An isoleucine in a loop of the target, a DUF2283 domain-containing protein from Pseudomonadota, lies at the centre of the site considered here, surrounded by side chains from a nanobody (VHH) binder. Binding has not been measured, and every structure and outcome described is a computational prediction.

The target sequence is: MNNKNTMKVVIVSDIGYEKLIAEIYYDDAFIGLIQQEEGKNNLKVEFSNSNTPISLESLQEALQVAKGKLLQQHRDS

The starting binder sequence is: QVQLVESGGGLVQAGGSLRLSCAASGSIPLIHSTGWYRQAPGKQRELVATIPRGGITKYADSVKGRFTISRDNAKNTVYLQMNSLKPEDTAVYYCRHRTHTDDELYDYWGQGTQVTVSS

Predicted structure:
């Protein structure tokens, strides 16, 4: 069964970042974000400090979706 | 017409503590993130701490370990707990709420509250 719980990726402008970030939520819990403060060729992941486990497959999918959405926001600037 | 109101500033001895509060005077749409800024005389305003709706809190290096940003959703209020205060922390402190509705991004600012740390 594919992700039976809600995985949500939101592209947001956050005061703590100069560039857009992709926030990742799993069952409404923040699990991490992708930021591009060092450019689109050096994306960085920041994880929640939660100890709640997430399945490997769910995390891999979330990261790919978040990266894809974030790069679609960036074109030539 | 919405205005942010900071409170909790004042005069304190070095090593002391203050707790700043940031509350809205009216209804604000979905708040995505809140930042505390400070500005000392003759200096540029600097970001001190941020708290996102669901993300990660961040702090300026100069206050890390001494300041803590937090939110009380029941009171719709954001706080800045400032411990181990130094004379260098003397500034006007401002809060900023950022909202995001559809494709629009708005920031709301408070008028500021003075913090003075005597040696």
């Amino acid at each position: 069964m594919n992700n039976k719980n809600t995985m949500k990726v939101v592209i947001v402008s956050d005061i703590g970042y100069e560039k857009l970030i992709a926030e990742i939520y799993y069952d409404d819990a923040f699990i991490g974000l992708i930021q591009q403060e060092e450019g689109k060729n050096n994306l960085k992941v920041e994880f929640s400090n939660s100890n709640t486990p997430i399945s490997l497959e769910s995390l891999q999918e979330a990261l790919q979706v978040a990266k894809g959405k974030l790069l679609q926001q960036h074109r030539d600037s | 017409q919405v205005q942010l109101v900071e409170s909790g500033g004042g005069l304190v001895q070095a090593g002391g503590s203050l707790r700043l509060s940031c509350a809205a005077s009216g209804s604000i749409p979905l708040i995505h993130s809140t930042g505390w800024y400070r500005q000392a005389p003759g200096k540029q305003r600097e970001l001190v701490a941020t708290i996102p709706r669901g993300g990660i809190t961040k702090y300026a290096d100069s206050v890390k370990g001494r300041f803590t940003i937090s939110r009380d959703n029941a009171k719709n209020t954001v706080y800045l707990q400032m411990n181990s205060l130094k004379p260098e922390d003397t500034a006007v402190y401002y809060c900023r709420h950022r909202t995001h509705t559809d494709d629009e991004l708005y920031d709301y600012w408070g008028q500021g509250t003075q913090v003075t740390v005597s040696s």

Residues are numbered sequentially along each chain, not by an antibody scheme. The target's isoleucine, I15, meets binder residues S33 in CDR1, L47 in the framework, T50 in CDR2, and R96 and R98 in CDR3. Nearby, binder H32 rests on target V12, while binder I56 and K58 reach target E46. Each design is compared with the parent, the best design up to that point.

## Tyrosine at position 35

In this design, G to Y at position 35 renders the binder far less sticky toward the target, according to the prediction. The parent's G35, in CDR1, only grazes target I15, and with tyrosine no reliable binding mode emerges. Glycine has no side chain, so an aromatic ring here probably takes up space that I15 needs.

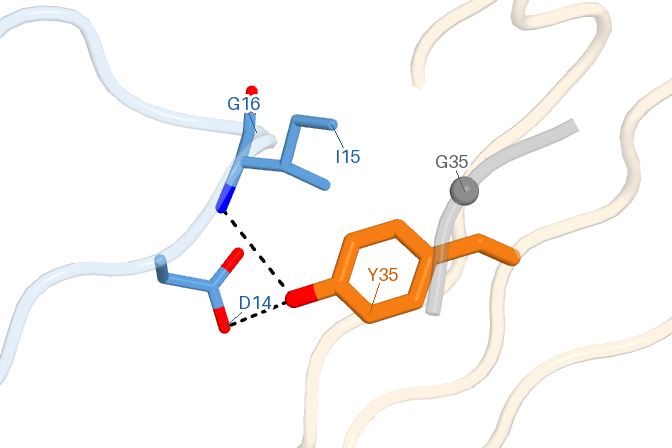
G to Y at position 35 near target D14, I15 and G16, with the old residue in gray, the new side chain in orange and target residues in blue. Throughout, dashed lines are the polar contacts of just the one model drawn; a bond that most other predictions lack is treated as absent in the text.

## Leucine at position 35

For predicted binding to the target, G to L at position 35 is strongly unfavorable. The faint contact with target I15 gives way to a complex that cannot be placed with confidence. Leucine would ordinarily pair well with isoleucine, which suggests that the obstacle is a lack of room.

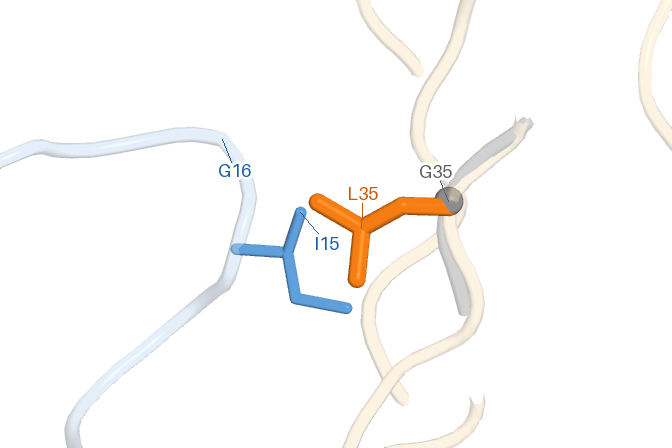
G to L at position 35, overlaid on the parent's pose, near target D14, I15 and G16.

## Glutamate at position 35

In the presence of G to E at position 35, modelled binding appears greatly diminished. The binder again has no dependable position against target I15. Repulsion from target D14 may contribute, but aromatic, aliphatic and acidic replacements all fare alike, making added bulk the simplest shared explanation.

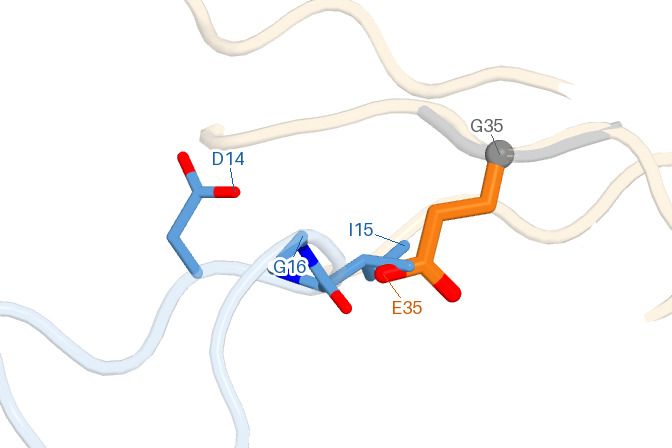
G to E at position 35, overlaid on the parent's pose, beside target D14, I15 and G16.

## Arginine at position 55

The binder is modified through G to R at position 55, and its predicted affinity falls sharply. G55 in CDR2 brushes target F30, whereas the arginine variant has no well-defined docking. A long, positively charged side chain may be hard to accommodate at this edge of the site.

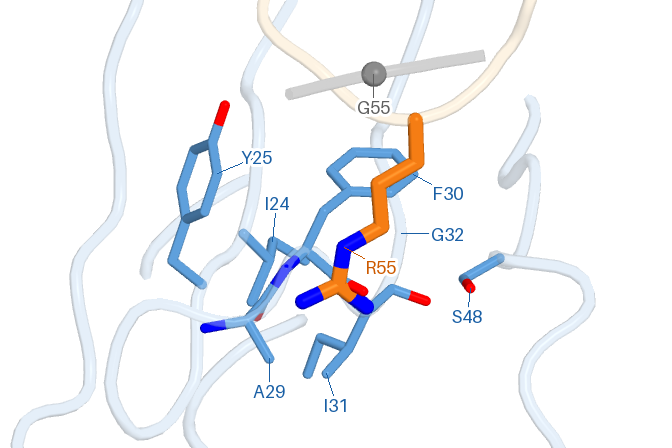
G to R at position 55, overlaid on the parent's pose, near target Y25, F30 and S48.

## Aspartate at position 98

Following R to D at position 98, the complex is predicted to be much less stable. Binder R98 hydrogen-bonds to target S13 and lies against both S13 and I15; with aspartate, the arrangement of the partners is uncertain. The short acid probably lacks arginine's reach, and it brings negative charge near target D14.

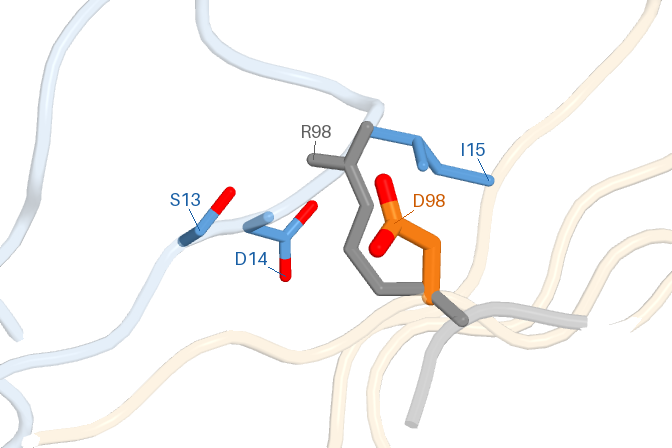
R to D at position 98, with target S13, D14 and I15.

## Isoleucine at position 105

In this design, L to I at position 105 is predicted to make the binder stickier. Leucine in this CDR3 position scarcely reaches target S13, while isoleucine settles against it, perhaps because it branches closer to the backbone. Elsewhere, binder K58 exchanges its packing on target G16 for a hydrogen bond to target Y17. This design becomes the parent.

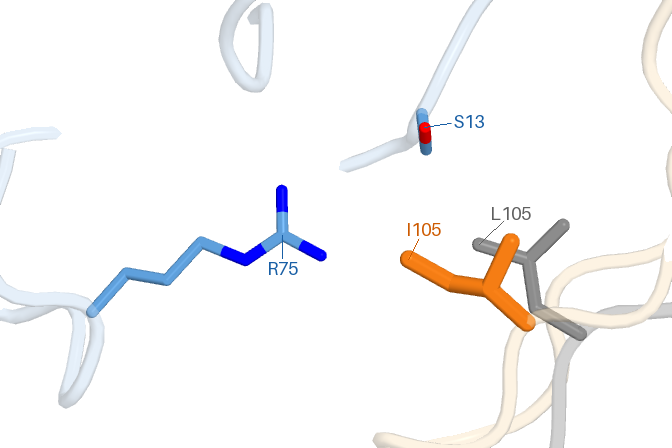
L to I at position 105, with target S13 and R75.

## Valine at position 56

For computed binding, I to V at position 56 is unfavorable. The parent's I56 lies against F30, L33 and E46 on the target's strands, but valine keeps only a marginal contact with E46. Isoleucine's extra carbon seems necessary to reach the hydrophobic pair, and I56 is retained.

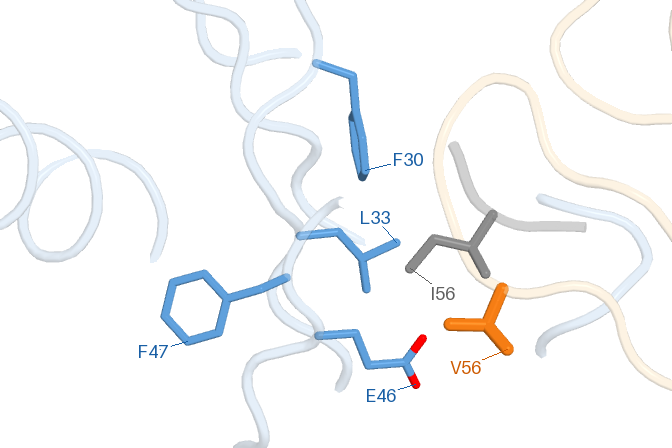
I to V at position 56, with target F30, L33, E46 and F47.

## Valine at position 105

With I to V at position 105, predicted binding appears essentially unaffected. Valine sits against target S13 as isoleucine does. Both branch at the beta carbon, unlike the original leucine, so shape may matter more than length here. The parent keeps I105.

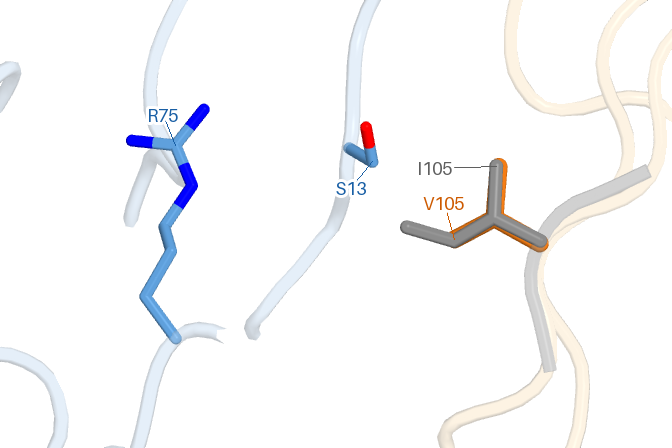
I to V at position 105, with target S13 and R75.

## Aspartate at position 55

The binder is altered through G to D at position 55, and its expected affinity rises. Glycine only skims target E23, Y25 and F30. Aspartate instead packs against target S48 and N49 and hydrogen-bonds to S48 and the backbone of N49 and S50, while its own backbone bonds to N49. A short carboxylate suits the hydroxyl and amide donors of such a loop, which plausibly outweighs the lost hydrogen bond between binder K58 and target Y17. The mutation is carried forward with I105.

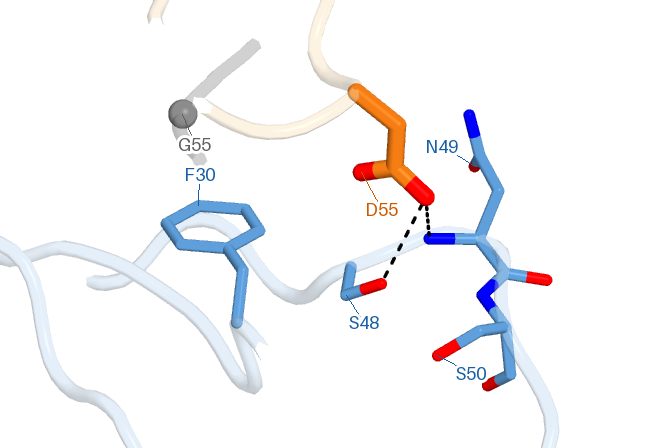
G to D at position 55, with the preceding binder overlaid on the variant's pose, near target F30, S48, N49 and S50.

## Phenylalanine at position 55

Following D to F at position 55, the modelled complex is far less stable. The polar contacts with target S48, N49 and S50 give way to an uncertain pose. A phenyl ring cannot replace the carboxylate's hydrogen bonds, and the similar result with arginine suggests that large side chains fit poorly here.

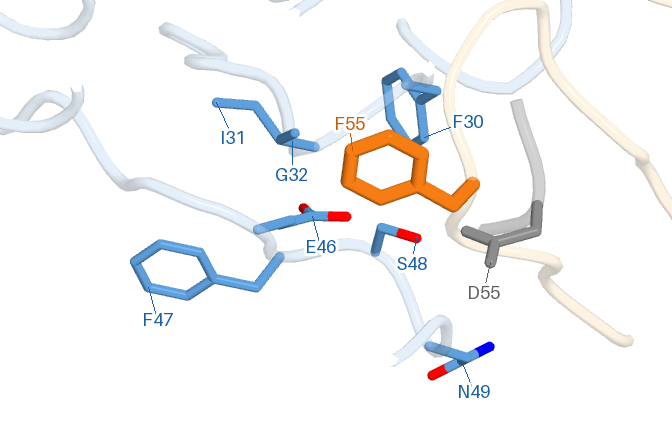
D to F at position 55, overlaid on the parent's pose, near target F30, S48 and N49.

## Asparagine at position 52

In this design, P to N at position 52 renders the binder stickier in the prediction. Direct contacts explain little: proline grazes target D14 and E23, and asparagine grazes target D14, Y17 and L33. Elsewhere, new hydrogen bonds join binder H32 to target E23 and binder R53 to target Y25, while binder D55 loses its contacts with target S48 and its bond to the N49 backbone. Removing proline's constraint may let CDR2 and its neighbours settle differently. N52 joins D55 and I105 in the new parent.

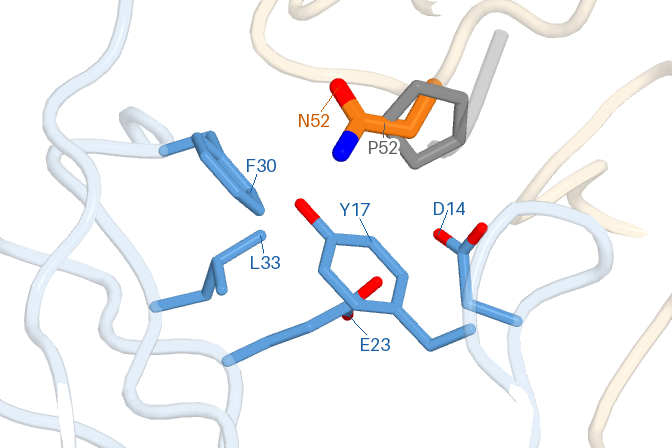
P to N at position 52, with target D14, Y17, E23, F30 and L33.

## Tyrosine at position 33

For predicted affinity, S to Y at position 33 is highly unfavorable. Serine lies against target D14 and I15 and hydrogen-bonds to the I15 backbone. Tyrosine instead contacts target V12, D14 and E23, bonding to E23. Binder H32 loses its packing on V12 and its bond to E23, and binder L47 parts from I15. A salt bridge gained between binder K58 and target E46 apparently cannot compensate for the disturbed centre.

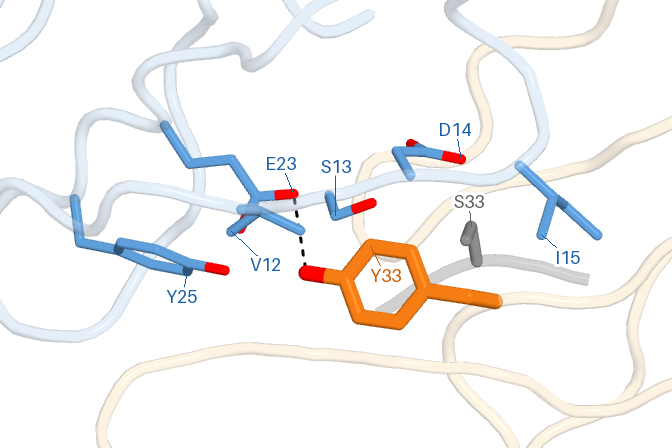
S to Y at position 33, with target V12, D14, I15 and E23.

## Leucine at position 100

In the presence of H to L at position 100, computed binding appears about the same. Both side chains rest on target V12, but leucine lacks histidine's hydrogen bond to the target S13 backbone. Binder R98 gains a bond to that backbone while losing its packing on S13, so the changes may offset one another. H100 stays in the parent.

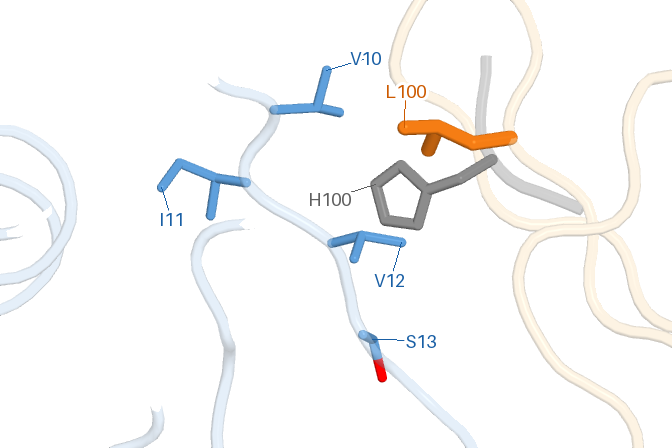
H to L at position 100, with target V10, I11, V12 and S13.

## Methionine at position 33

The binder is modified through S to M at position 33, and its predicted affinity drops steeply. Where serine fits against target D14 and I15, methionine yields no trustworthy arrangement. Although flexible, its side chain is probably too long, and it has no hydroxyl to bond to the I15 backbone.

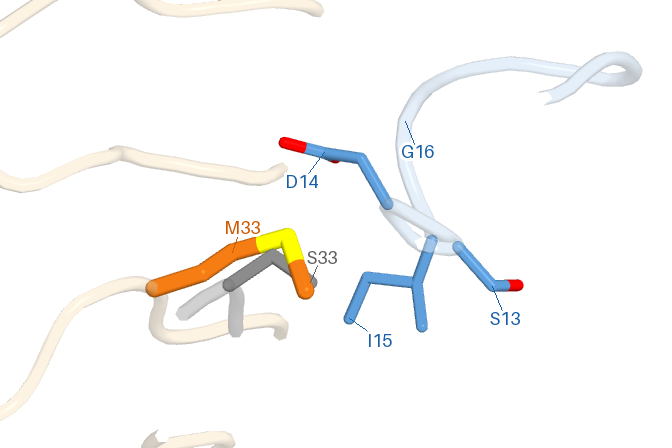
S to M at position 33, with target S13, D14, I15 and G16.

## Glutamate at position 98

Following R to E at position 98, the complex is expected to be much less stable. The contacts do not explain this: like arginine, glutamate bonds to target S13 and lies against S13 and I15, and it adds a bond to the target D14 backbone. Since both acids fare poorly here, repulsion from the D14 carboxylate is a reasonable inference.

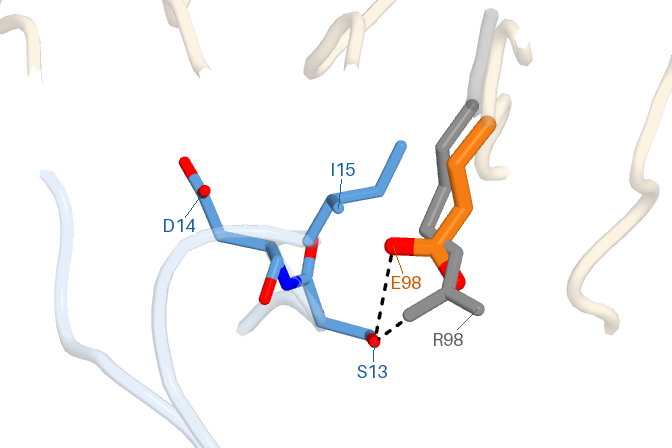
R to E at position 98, with target S13, D14 and I15.

## Tryptophan at position 96

In this design, R to W at position 96 is predicted to leave the binder less sticky. Both residues contact target I15, while binder K58 trades a hydrogen bond to the target G16 backbone for a salt bridge with target E46. The cause is unclear, though a rigid indole may conform to I15 less well than arginine's flexible chain. R96 is retained.

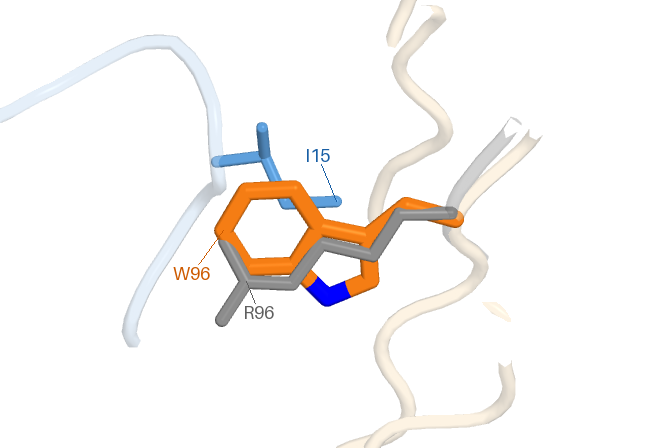
R to W at position 96, with target I15.

## Lysine at position 33

For modelled binding, S to K at position 33 is strongly unfavorable. Serine's contact with target D14 and its bond to the I15 backbone give way to an unreliable pose. Lysine might seem suited to the acidic target residues D14 and E23, but, like tyrosine and methionine, it probably exceeds the available space.

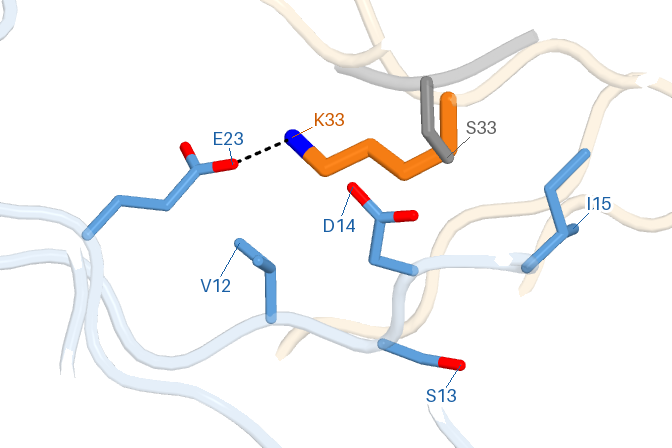
S to K at position 33, with target V12, D14, I15 and E23.

## The resulting interface

The best design combines P to N at position 52, G to D at position 55 and L to I at position 105. It is predicted to bind far better than the starting binder, and its interface is modelled with confidence.

Its sequence is: QVQLVESGGGLVQAGGSLRLSCAASGSIPLIHSTGWYRQAPGKQRELVATINRGDITKYADSVKGRFTISRDNAKNTVYLQMNSLKPEDTAVYYCRHRTHTDDEIYDYWGQGTQVTVSS

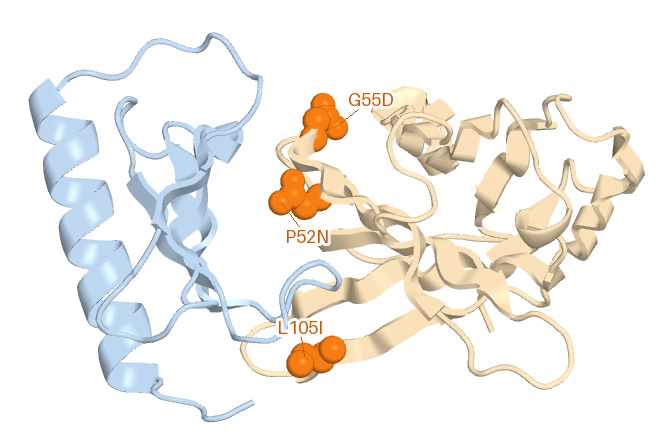
The whole final complex, with the target in pale blue, the binder in pale orange and the side chains that differ from the start as orange spheres.

The predictions favor a close, uncrowded enclosure of target I15 by binder S33, L47, T50, R96 and R98. They prefer a small hydrogen-bonding serine at position 33, glycine at 35, and arginine at 96 and 98; L47 and T50 remain untested. Alongside, target S13 is best met by a beta-branched residue at binder position 105, while target V12 accepts histidine or leucine at position 100.

In CDR2, the predictions favor isoleucine at 56 to reach target L33, a short polar aspartate at 55 beside target N49, and asparagine over proline at 52, which accompanies hydrogen bonds from binder H32 and R53 to target E23 and Y25. They disfavor added bulk at 33 and 35, large side chains at 55, a shorter one at 56, tryptophan at 96 and negative charge at 98.